Student: The target is 4a-hydroxytetrahydrobiopterin dehydratase from Alphaproteobacteria, and the site spans helices, a strand and nearby loops.

Its sequence is: MNEKLLSYFLENNWEVRSDNKTALKVFKFKDFKCAFSWMILLAFVSENQNHHPEWKNVYNKIEVTLTTHDLGMLSERDVNLAKEMDKEFEKYIQKV

The starting nanobody is: QVQLQESGGGLVQPGGSLRLSCAASGFTFSTLILRWYRQAPGEEREFVAFISTSGRYTNYADSVKGRFTISRDNGKNTLYLQMNSLKPEDTAVYFCVAIDQNQDVSWGQGTQVTVSS

Structure prediction before any mutation:
């Protein structure tokens, strides 16, 4: 994994795990409606990128795990999806 | 608890420039992801710009791209917003916003920017 990939996750509060194979972040929203609406938007983004997260929603929290399964490690595809997740989350900060 | 204080707001004519500053304390500045938000009268707060902990990654709302520049000086514990080519629709209270490693969000008190002839 190159330093650019690792740098994005570290500078944007993603936790890198398993010797750089996965990145994890928990997104916290005001309520379930906000969490789910963000999740729906990112589901469309994920499909457009042909790259999908492992994720779990419990009420106002969404735990996201990113990896590139066919490589068994993090790749630029994970960074690209993470960037969209972080960007769209900014629209919800005022509601936290 | 992160404490944030904005400054540099004021009255400016259309096409003018302002530079906002945000001083941060109560936390290690270099670990903060920082943002500017704004709120026009009668509207919800809206995202303006974002900067990562080292300043390597930035992002802007479409409405301000090419006119505003976010930056940070981790040696001075200060966040900046350079606003050029200001328009009446940029009139708002501007807020400095920090999110720490625990995802705790802190808001400044805001500084008024008014763009009018």
């Amino acid at each position: 994994m190159n330093e650019k990939l690792l740098s994005y996750f570290l500078e944007n509060n993603w936790e890198v795990r398993s010797d750089n194979k996965t990145a994890l972040k928990v997104f916290k929203f005001k309520d379930f409606k906000c969490a789910f609406s963000w999740m729906i938007l990112l589901a469309f983004v994920s499909e457009n990128q042909n790259h999908h997260p492992e994720w779990k929603n419990v009420y106002n929290k969404i735990e996201v795990t990113l990896t590139t399964h066919d490589l068994g490690m993090l790749s630029e595809r994970d960074v690209n999806l993470a960037k969209e997740m972080d960007k769209e989350f900014e629209k919800y900060i005022q509601k936290v | 608890q992160v404490q944030l204080q904005e400054s540099g707001g004021g009255l400016v004519q259309p096409g003018g420039s302002l530079r906002l500053s945000c001083a941060a304390s109560g936390f290690t500045f270099s670990t903060l992801i920082l943002r500017w938000y704004r709120q026009a009268p009668g509207e919800e707060r809206e995202f303006v710009a974002f900067i990562s902990t080292s300043g390597r990654y930035t992002n802007y709302a479409d409405s301000v791209k090419g006119r505003f520049t976010i930056s940070r000086d981790n040696g001075k514990n200060t966040l900046y917003l350079q606003m050029n080519s200001l328009k009446p629709e940029d009139t708002a209270v501007y807020f400095c916003v920090a999110i720490d490693q625990n995802q705790d969000v802190s808001w400044g008190q805001g500084t008024q920017v008014t763009v009018s002839s």

Tutor: Every structure and binding outcome here is computed, not measured. Numbering runs sequentially along each chain, without an antibody scheme. The binder's CDR2 loop meets target K4, S7, Y8 and E11, while binder R35, Y37, F47, I99 and W107 gather around target E90, I93 and Q94.

Student: Does the opening round, G55E/I99M, damage binding?

Tutor: No, predicted binding is about the same, so the starting design remains the current lead. In CDR3, M99 keeps isoleucine's contact with target I93 and also reaches F89. In CDR2, G55 only brushes target E11, and E55 finds no lasting partner. Elsewhere, contacts are both gained and lost.

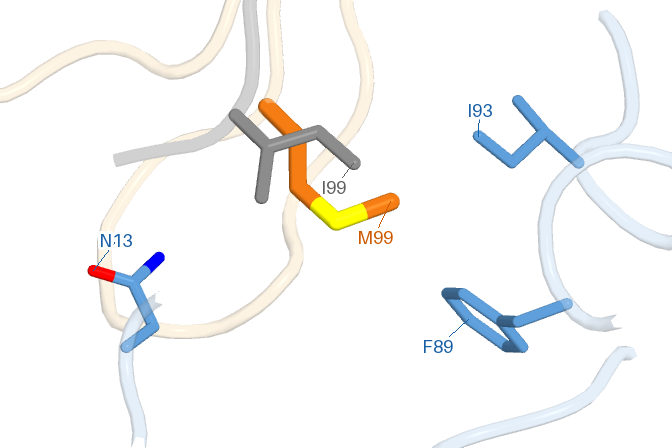
I99M beside target N13, F89 and I93, with the old side chain gray, the new one orange and target residues blue. Only one of the repeated predictions is pictured each time, with dashes for its possible hydrogen bonds; the text counts only contacts that most of the models share.

Student: Is F50N/Y57M expected to enhance or reduce affinity?

Tutor: It is expected to reduce it sharply. Binder Y57 lies against target Y8 and E11 and hydrogen-bonds to the K4 and Y8 backbone, while binder F50 grazes target N12 and E90. The variant cannot be placed reliably. Losing the aromatic rings may matter, but neither change is isolated.

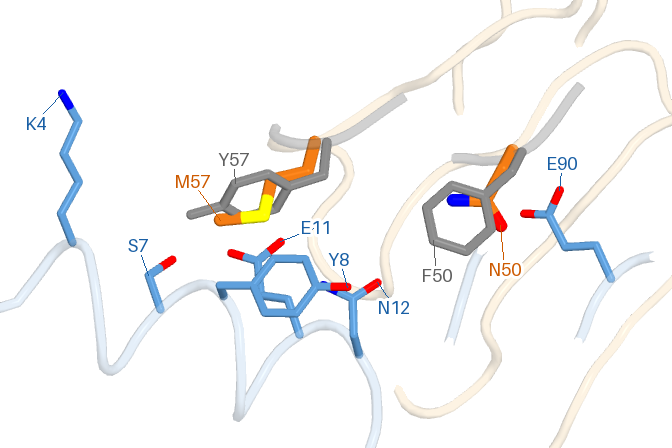
Y57M and F50N near target K4, Y8, E11, N12 and E90.

Student: Does V97Y/Q103D bring stronger binding than the current lead's?

Tutor: No, modelled binding weakens greatly. Both CDR3 positions make only glancing contact, V97 with target I93 and Q103 with target N13, K25 and V26. With no dependable structure for the variant, those contacts leave the drop unexplained.

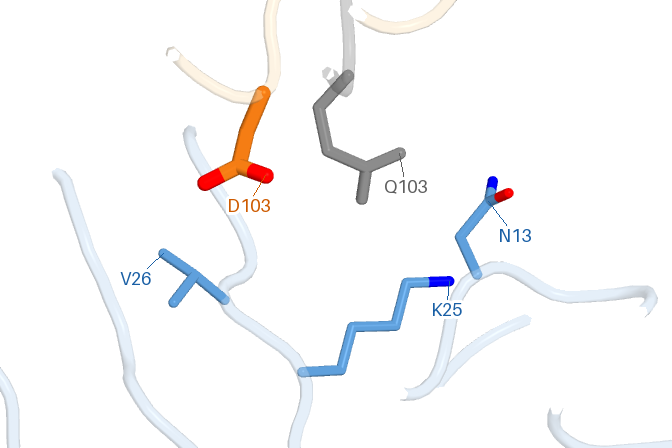
Q103D near target N13, K25 and V26.

Student: Does T53R/D100Q do anything to binding at all?

Tutor: Yes, it is predicted to weaken it. Where binder T53 skims target E11, R53 hydrogen-bonds to L10, E11 and N13. Binder Q100 retains the backbone bond to target N13. However, binder R56 loses its salt bridge to target E11, which may outweigh the gains.

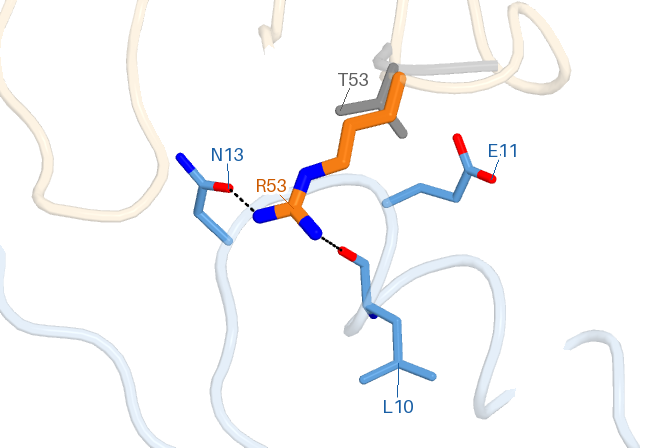
T53R with target L10, E11 and N13.

Student: Sort Q101Y/Q103Y into a bin: stronger, weaker or unchanged.

Tutor: Weaker, by prediction. These CDR3 glutamines lightly touch target N13, and Q103 also borders target K25 and V26. Bulky rings may fit this edge poorly, though their placement is uncertain.

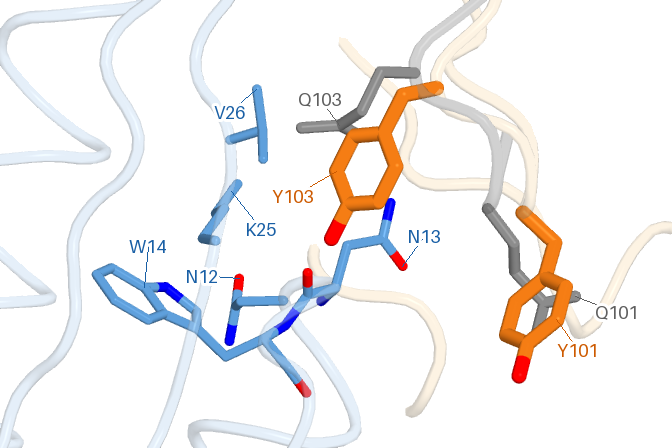
Q101Y and Q103Y, overlaid on the earlier design's pose, near target N13, K25 and V26.

Student: How does S54K/Q101K compare with the current lead in affinity?

Tutor: It is predicted to outperform it, and becomes the current lead. Binder K54 trades serine's side-chain hydrogen bond for packing against target E11, keeping the backbone bond. Binder T53 and R56 add backbone bonds to that glutamate. Binder K101, like the glutamine, hardly meets target N13, and binder D100 loses its bond there. Positive charge near E11 plausibly helps, but either change could be responsible.

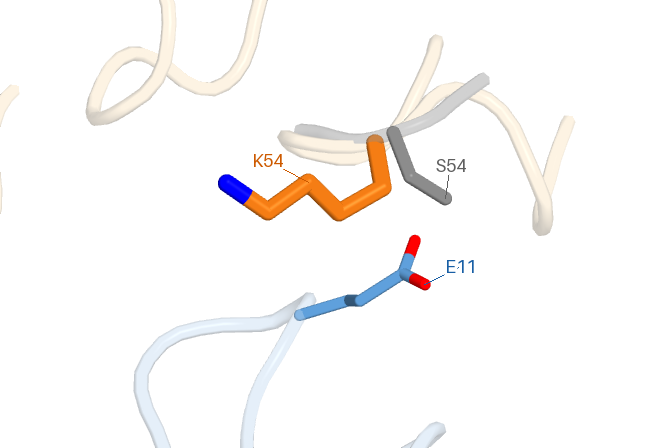
S54K beside target E11.

Student: With both lysines carried forward, does N102D/Q103W harm binding?

Tutor: Yes, computed binding suffers badly. Binder N102 has no stable partner, and Q103 sits loosely by target K25, V26, K28 and F89. No trustworthy arrangement emerges for the variant, so whether charge or bulk is responsible stays open.

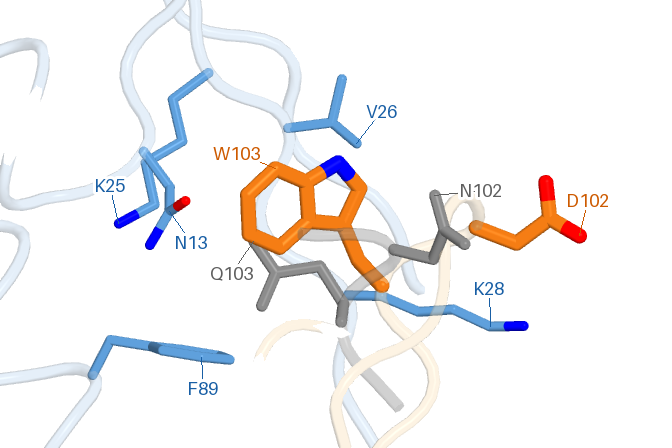
N102D and Q103W near target K25, V26, K28 and F89.

Student: Should N59S/I99R raise or lower affinity?

Tutor: It is expected to lower it greatly. Binder N59 rests against target K87, a contact the shorter serine loses. R99 packs against target F89 instead of I93, and binder Y57 loses its bond to target K4. Methionine at 99 keeps the I93 contact and is tolerated, so this spot may prefer a nonpolar side chain.

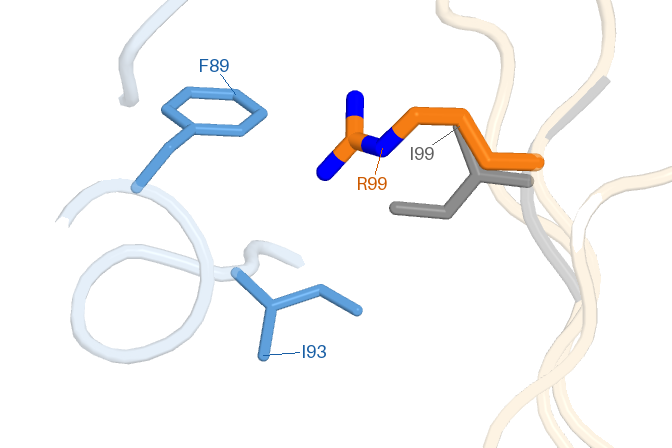
I99R with target F89 and I93.

Student: Does Y57R/K101Y bind more strongly than the current lead?

Tutor: No, it is predicted to bind far more weakly. Binder K101 scarcely reaches target N13, but Y57 hydrogen-bonds to target K4, S7 and Y8 and lies against S7, Y8 and E11. Arginine probably cannot reproduce the ring's fit, although the variant's geometry is unresolved.

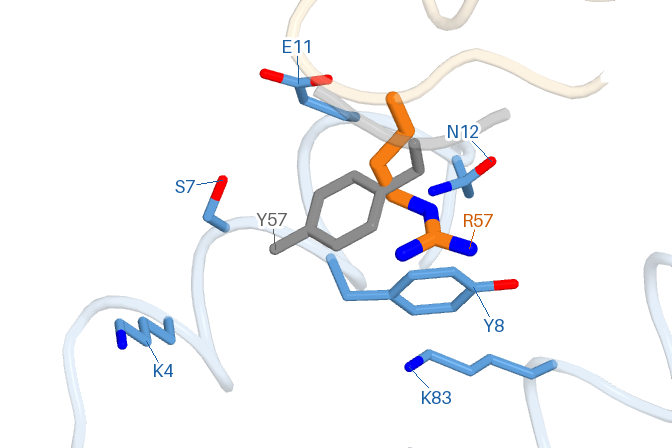
Y57R near target K4, S7, Y8 and E11.

Student: Does Y57L/Q103Y have any effect?

Tutor: Yes, it severely weakens modelled binding, leaving no reliable pose. Leucine is hydrophobic but lacks the ring and hydroxyl that binder Y57 presents to the target helix. The change at the loosely engaged Q103 may contribute too.

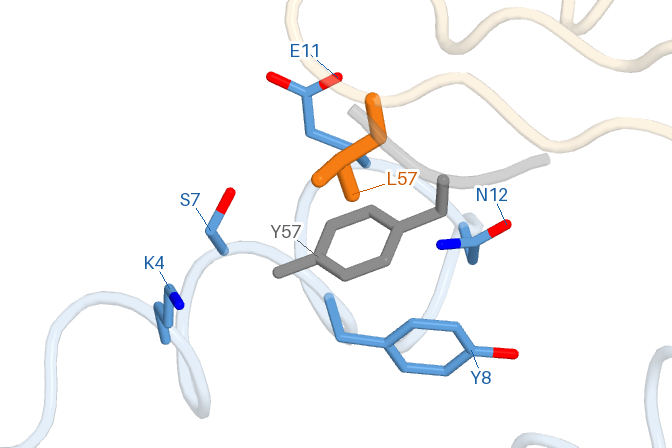
Y57L near target K4, S7, Y8 and E11.

Student: Which bin takes I33P/S52Q: stronger, weaker or unchanged?

Tutor: Much weaker, as computed. In CDR1, I33 leans on target N12 and N13, while binder S52 hydrogen-bonds to target E11. The new contacts are uncertain, but proline could distort the backbone and glutamine could crowd E11.

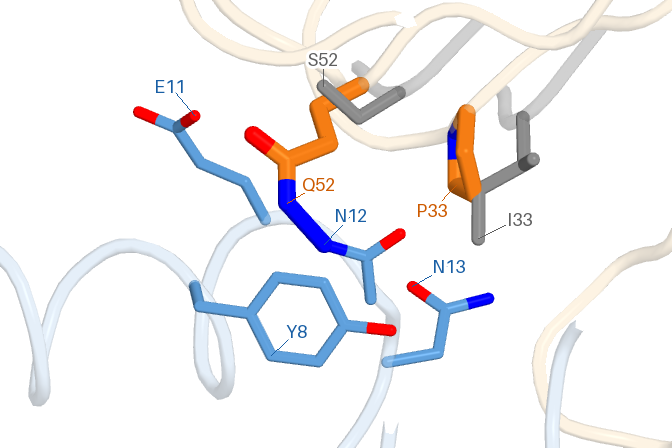
I33P and S52Q near target Y8, E11, N12 and N13.

Student: How does S52K/T53N measure up to the current lead?

Tutor: Its predicted affinity falls far short. Binder S52 and T53 both hydrogen-bond to target E11, and the variant finds no convincing fit. Lysine complements glutamate in charge, but may be too large here.

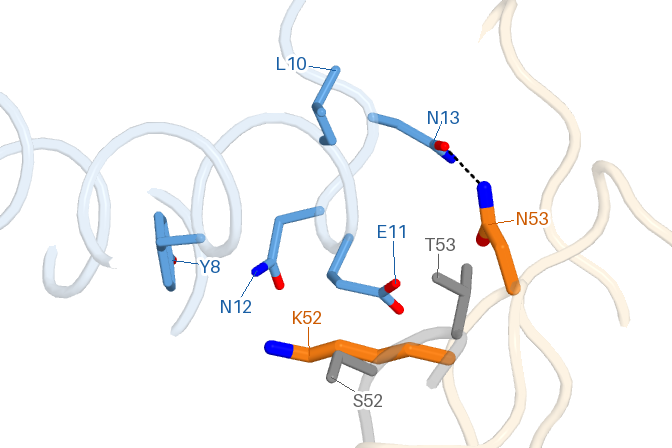
S52K and T53N near target L10, E11, N12 and N13.

Student: Assess whether S52T/D104R damages binding.

Tutor: It does, heavily, in the prediction, and the pose is unclear. Threonine keeps a hydroxyl, yet its extra methyl might crowd target E11. Binder D104 lies at the fringe of target K28, which could repel arginine. This round cannot separate those explanations.

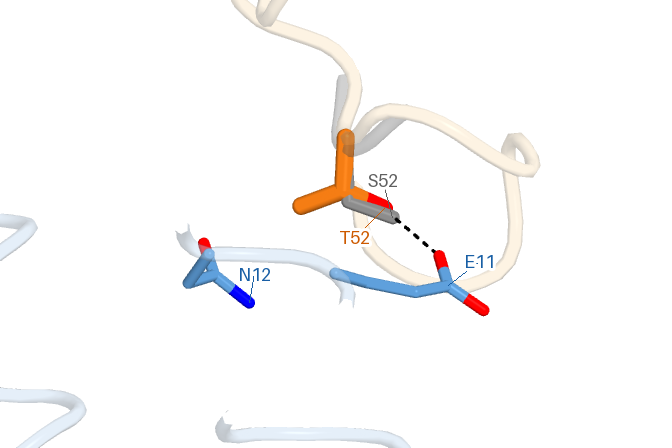
S52T beside target E11 and N12.

Student: Is R35K/G55Y likely to enhance or reduce affinity?

Tutor: A reduction is expected. Binder K35 preserves arginine's packing and salt bridge with target E90, and Y55, like glycine, only grazes target E11. Binder D100 regains its bond to target N13, but K54 loses its backbone bond to target E11. Replacing the flexible glycine may strain CDR2.

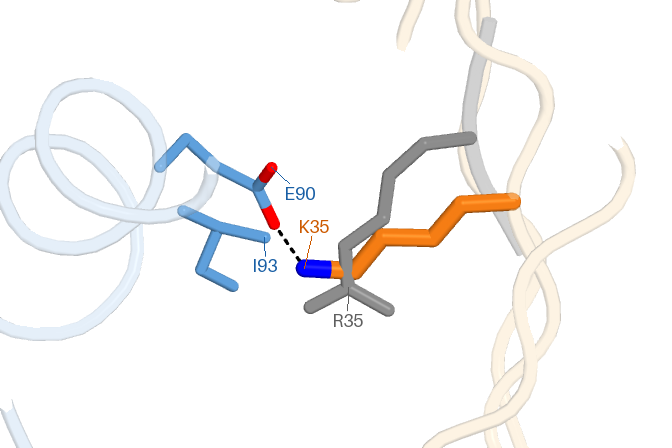
R35K with target E90 and I93.

Student: Does R56I/V105I give stronger binding?

Tutor: No, computed binding weakens. Binder I105 turns valine's faint contact into packing against target I93 and V96. But I56 merely rests on target E11, giving up R56's hydrogen bonds to S7 and E11, and binder Y57 also loses its bond to S7. The added packing apparently fails to compensate.

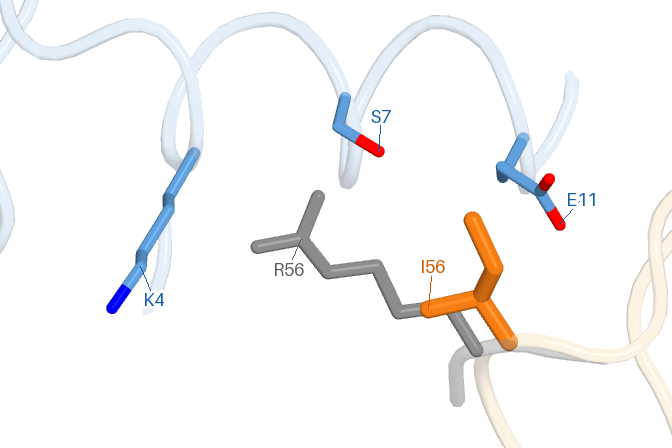
R56I with target K4, S7 and E11.

Student: Does R35G/K54R alter binding at all?

Tutor: Yes, it greatly strengthens predicted binding, and becomes the current lead. Binder R54 keeps lysine's backbone bond and packing with target E11. G35 gives up the salt bridge to target E90. Binder Y37 loses a hydrogen bond to E90 but gains bonds to the target backbone at K91 and I93, and binder F47 now also meets K91. Removing the long arginine may let the framework settle closer, though neither change is tested alone.

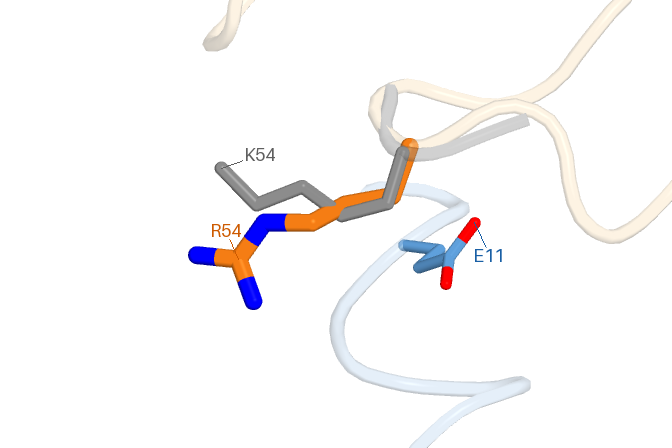
K54R beside target E11.

Student: Which design is best overall?

Tutor: The one carrying R35G/S54R/Q101K, predicted to bind far better than the start.

Its sequence is: QVQLQESGGGLVQPGGSLRLSCAASGFTFSTLILGWYRQAPGEEREFVAFISTRGRYTNYADSVKGRFTISRDNGKNTLYLQMNSLKPEDTAVYFCVAIDKNQDVSWGQGTQVTVSS

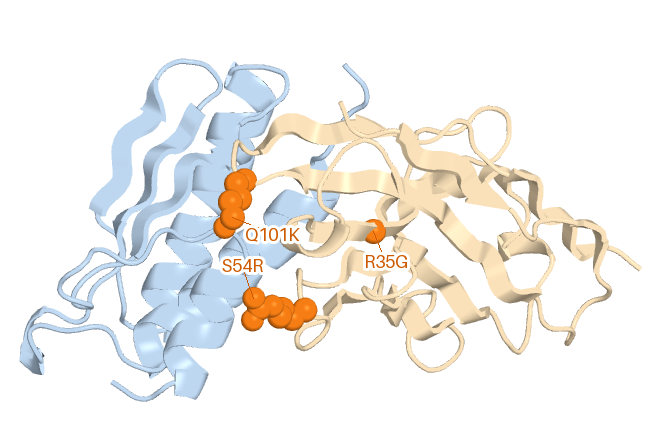
The final complex, with the target pale blue, the binder pale orange and side chains that differ from the start as orange spheres.

Student: What does this target want from a binder?

Tutor: The predictions favor a CDR2 that surrounds target E11 and bonds to S7 and Y8, using small S52 and T53, a positive residue at 54, arginine at 56 and tyrosine at 57. Beside it, binder I33 covers target N12 and N13. They also favor aromatic and nonpolar side chains over target E90 to K95, from binder Y37, F47, F50, I99, V105 and W107, with glycine at 35, where the salt bridge appears dispensable. Binder residues 102 to 104 engage target K28, with D104 supplying the opposite charge.

Because the changes come in pairs, the cautions are inferences: avoid enlarging binder S52, replacing Y57, removing R56's polar contacts, putting a charge at 99, or placing an aromatic or acidic side chain at 103.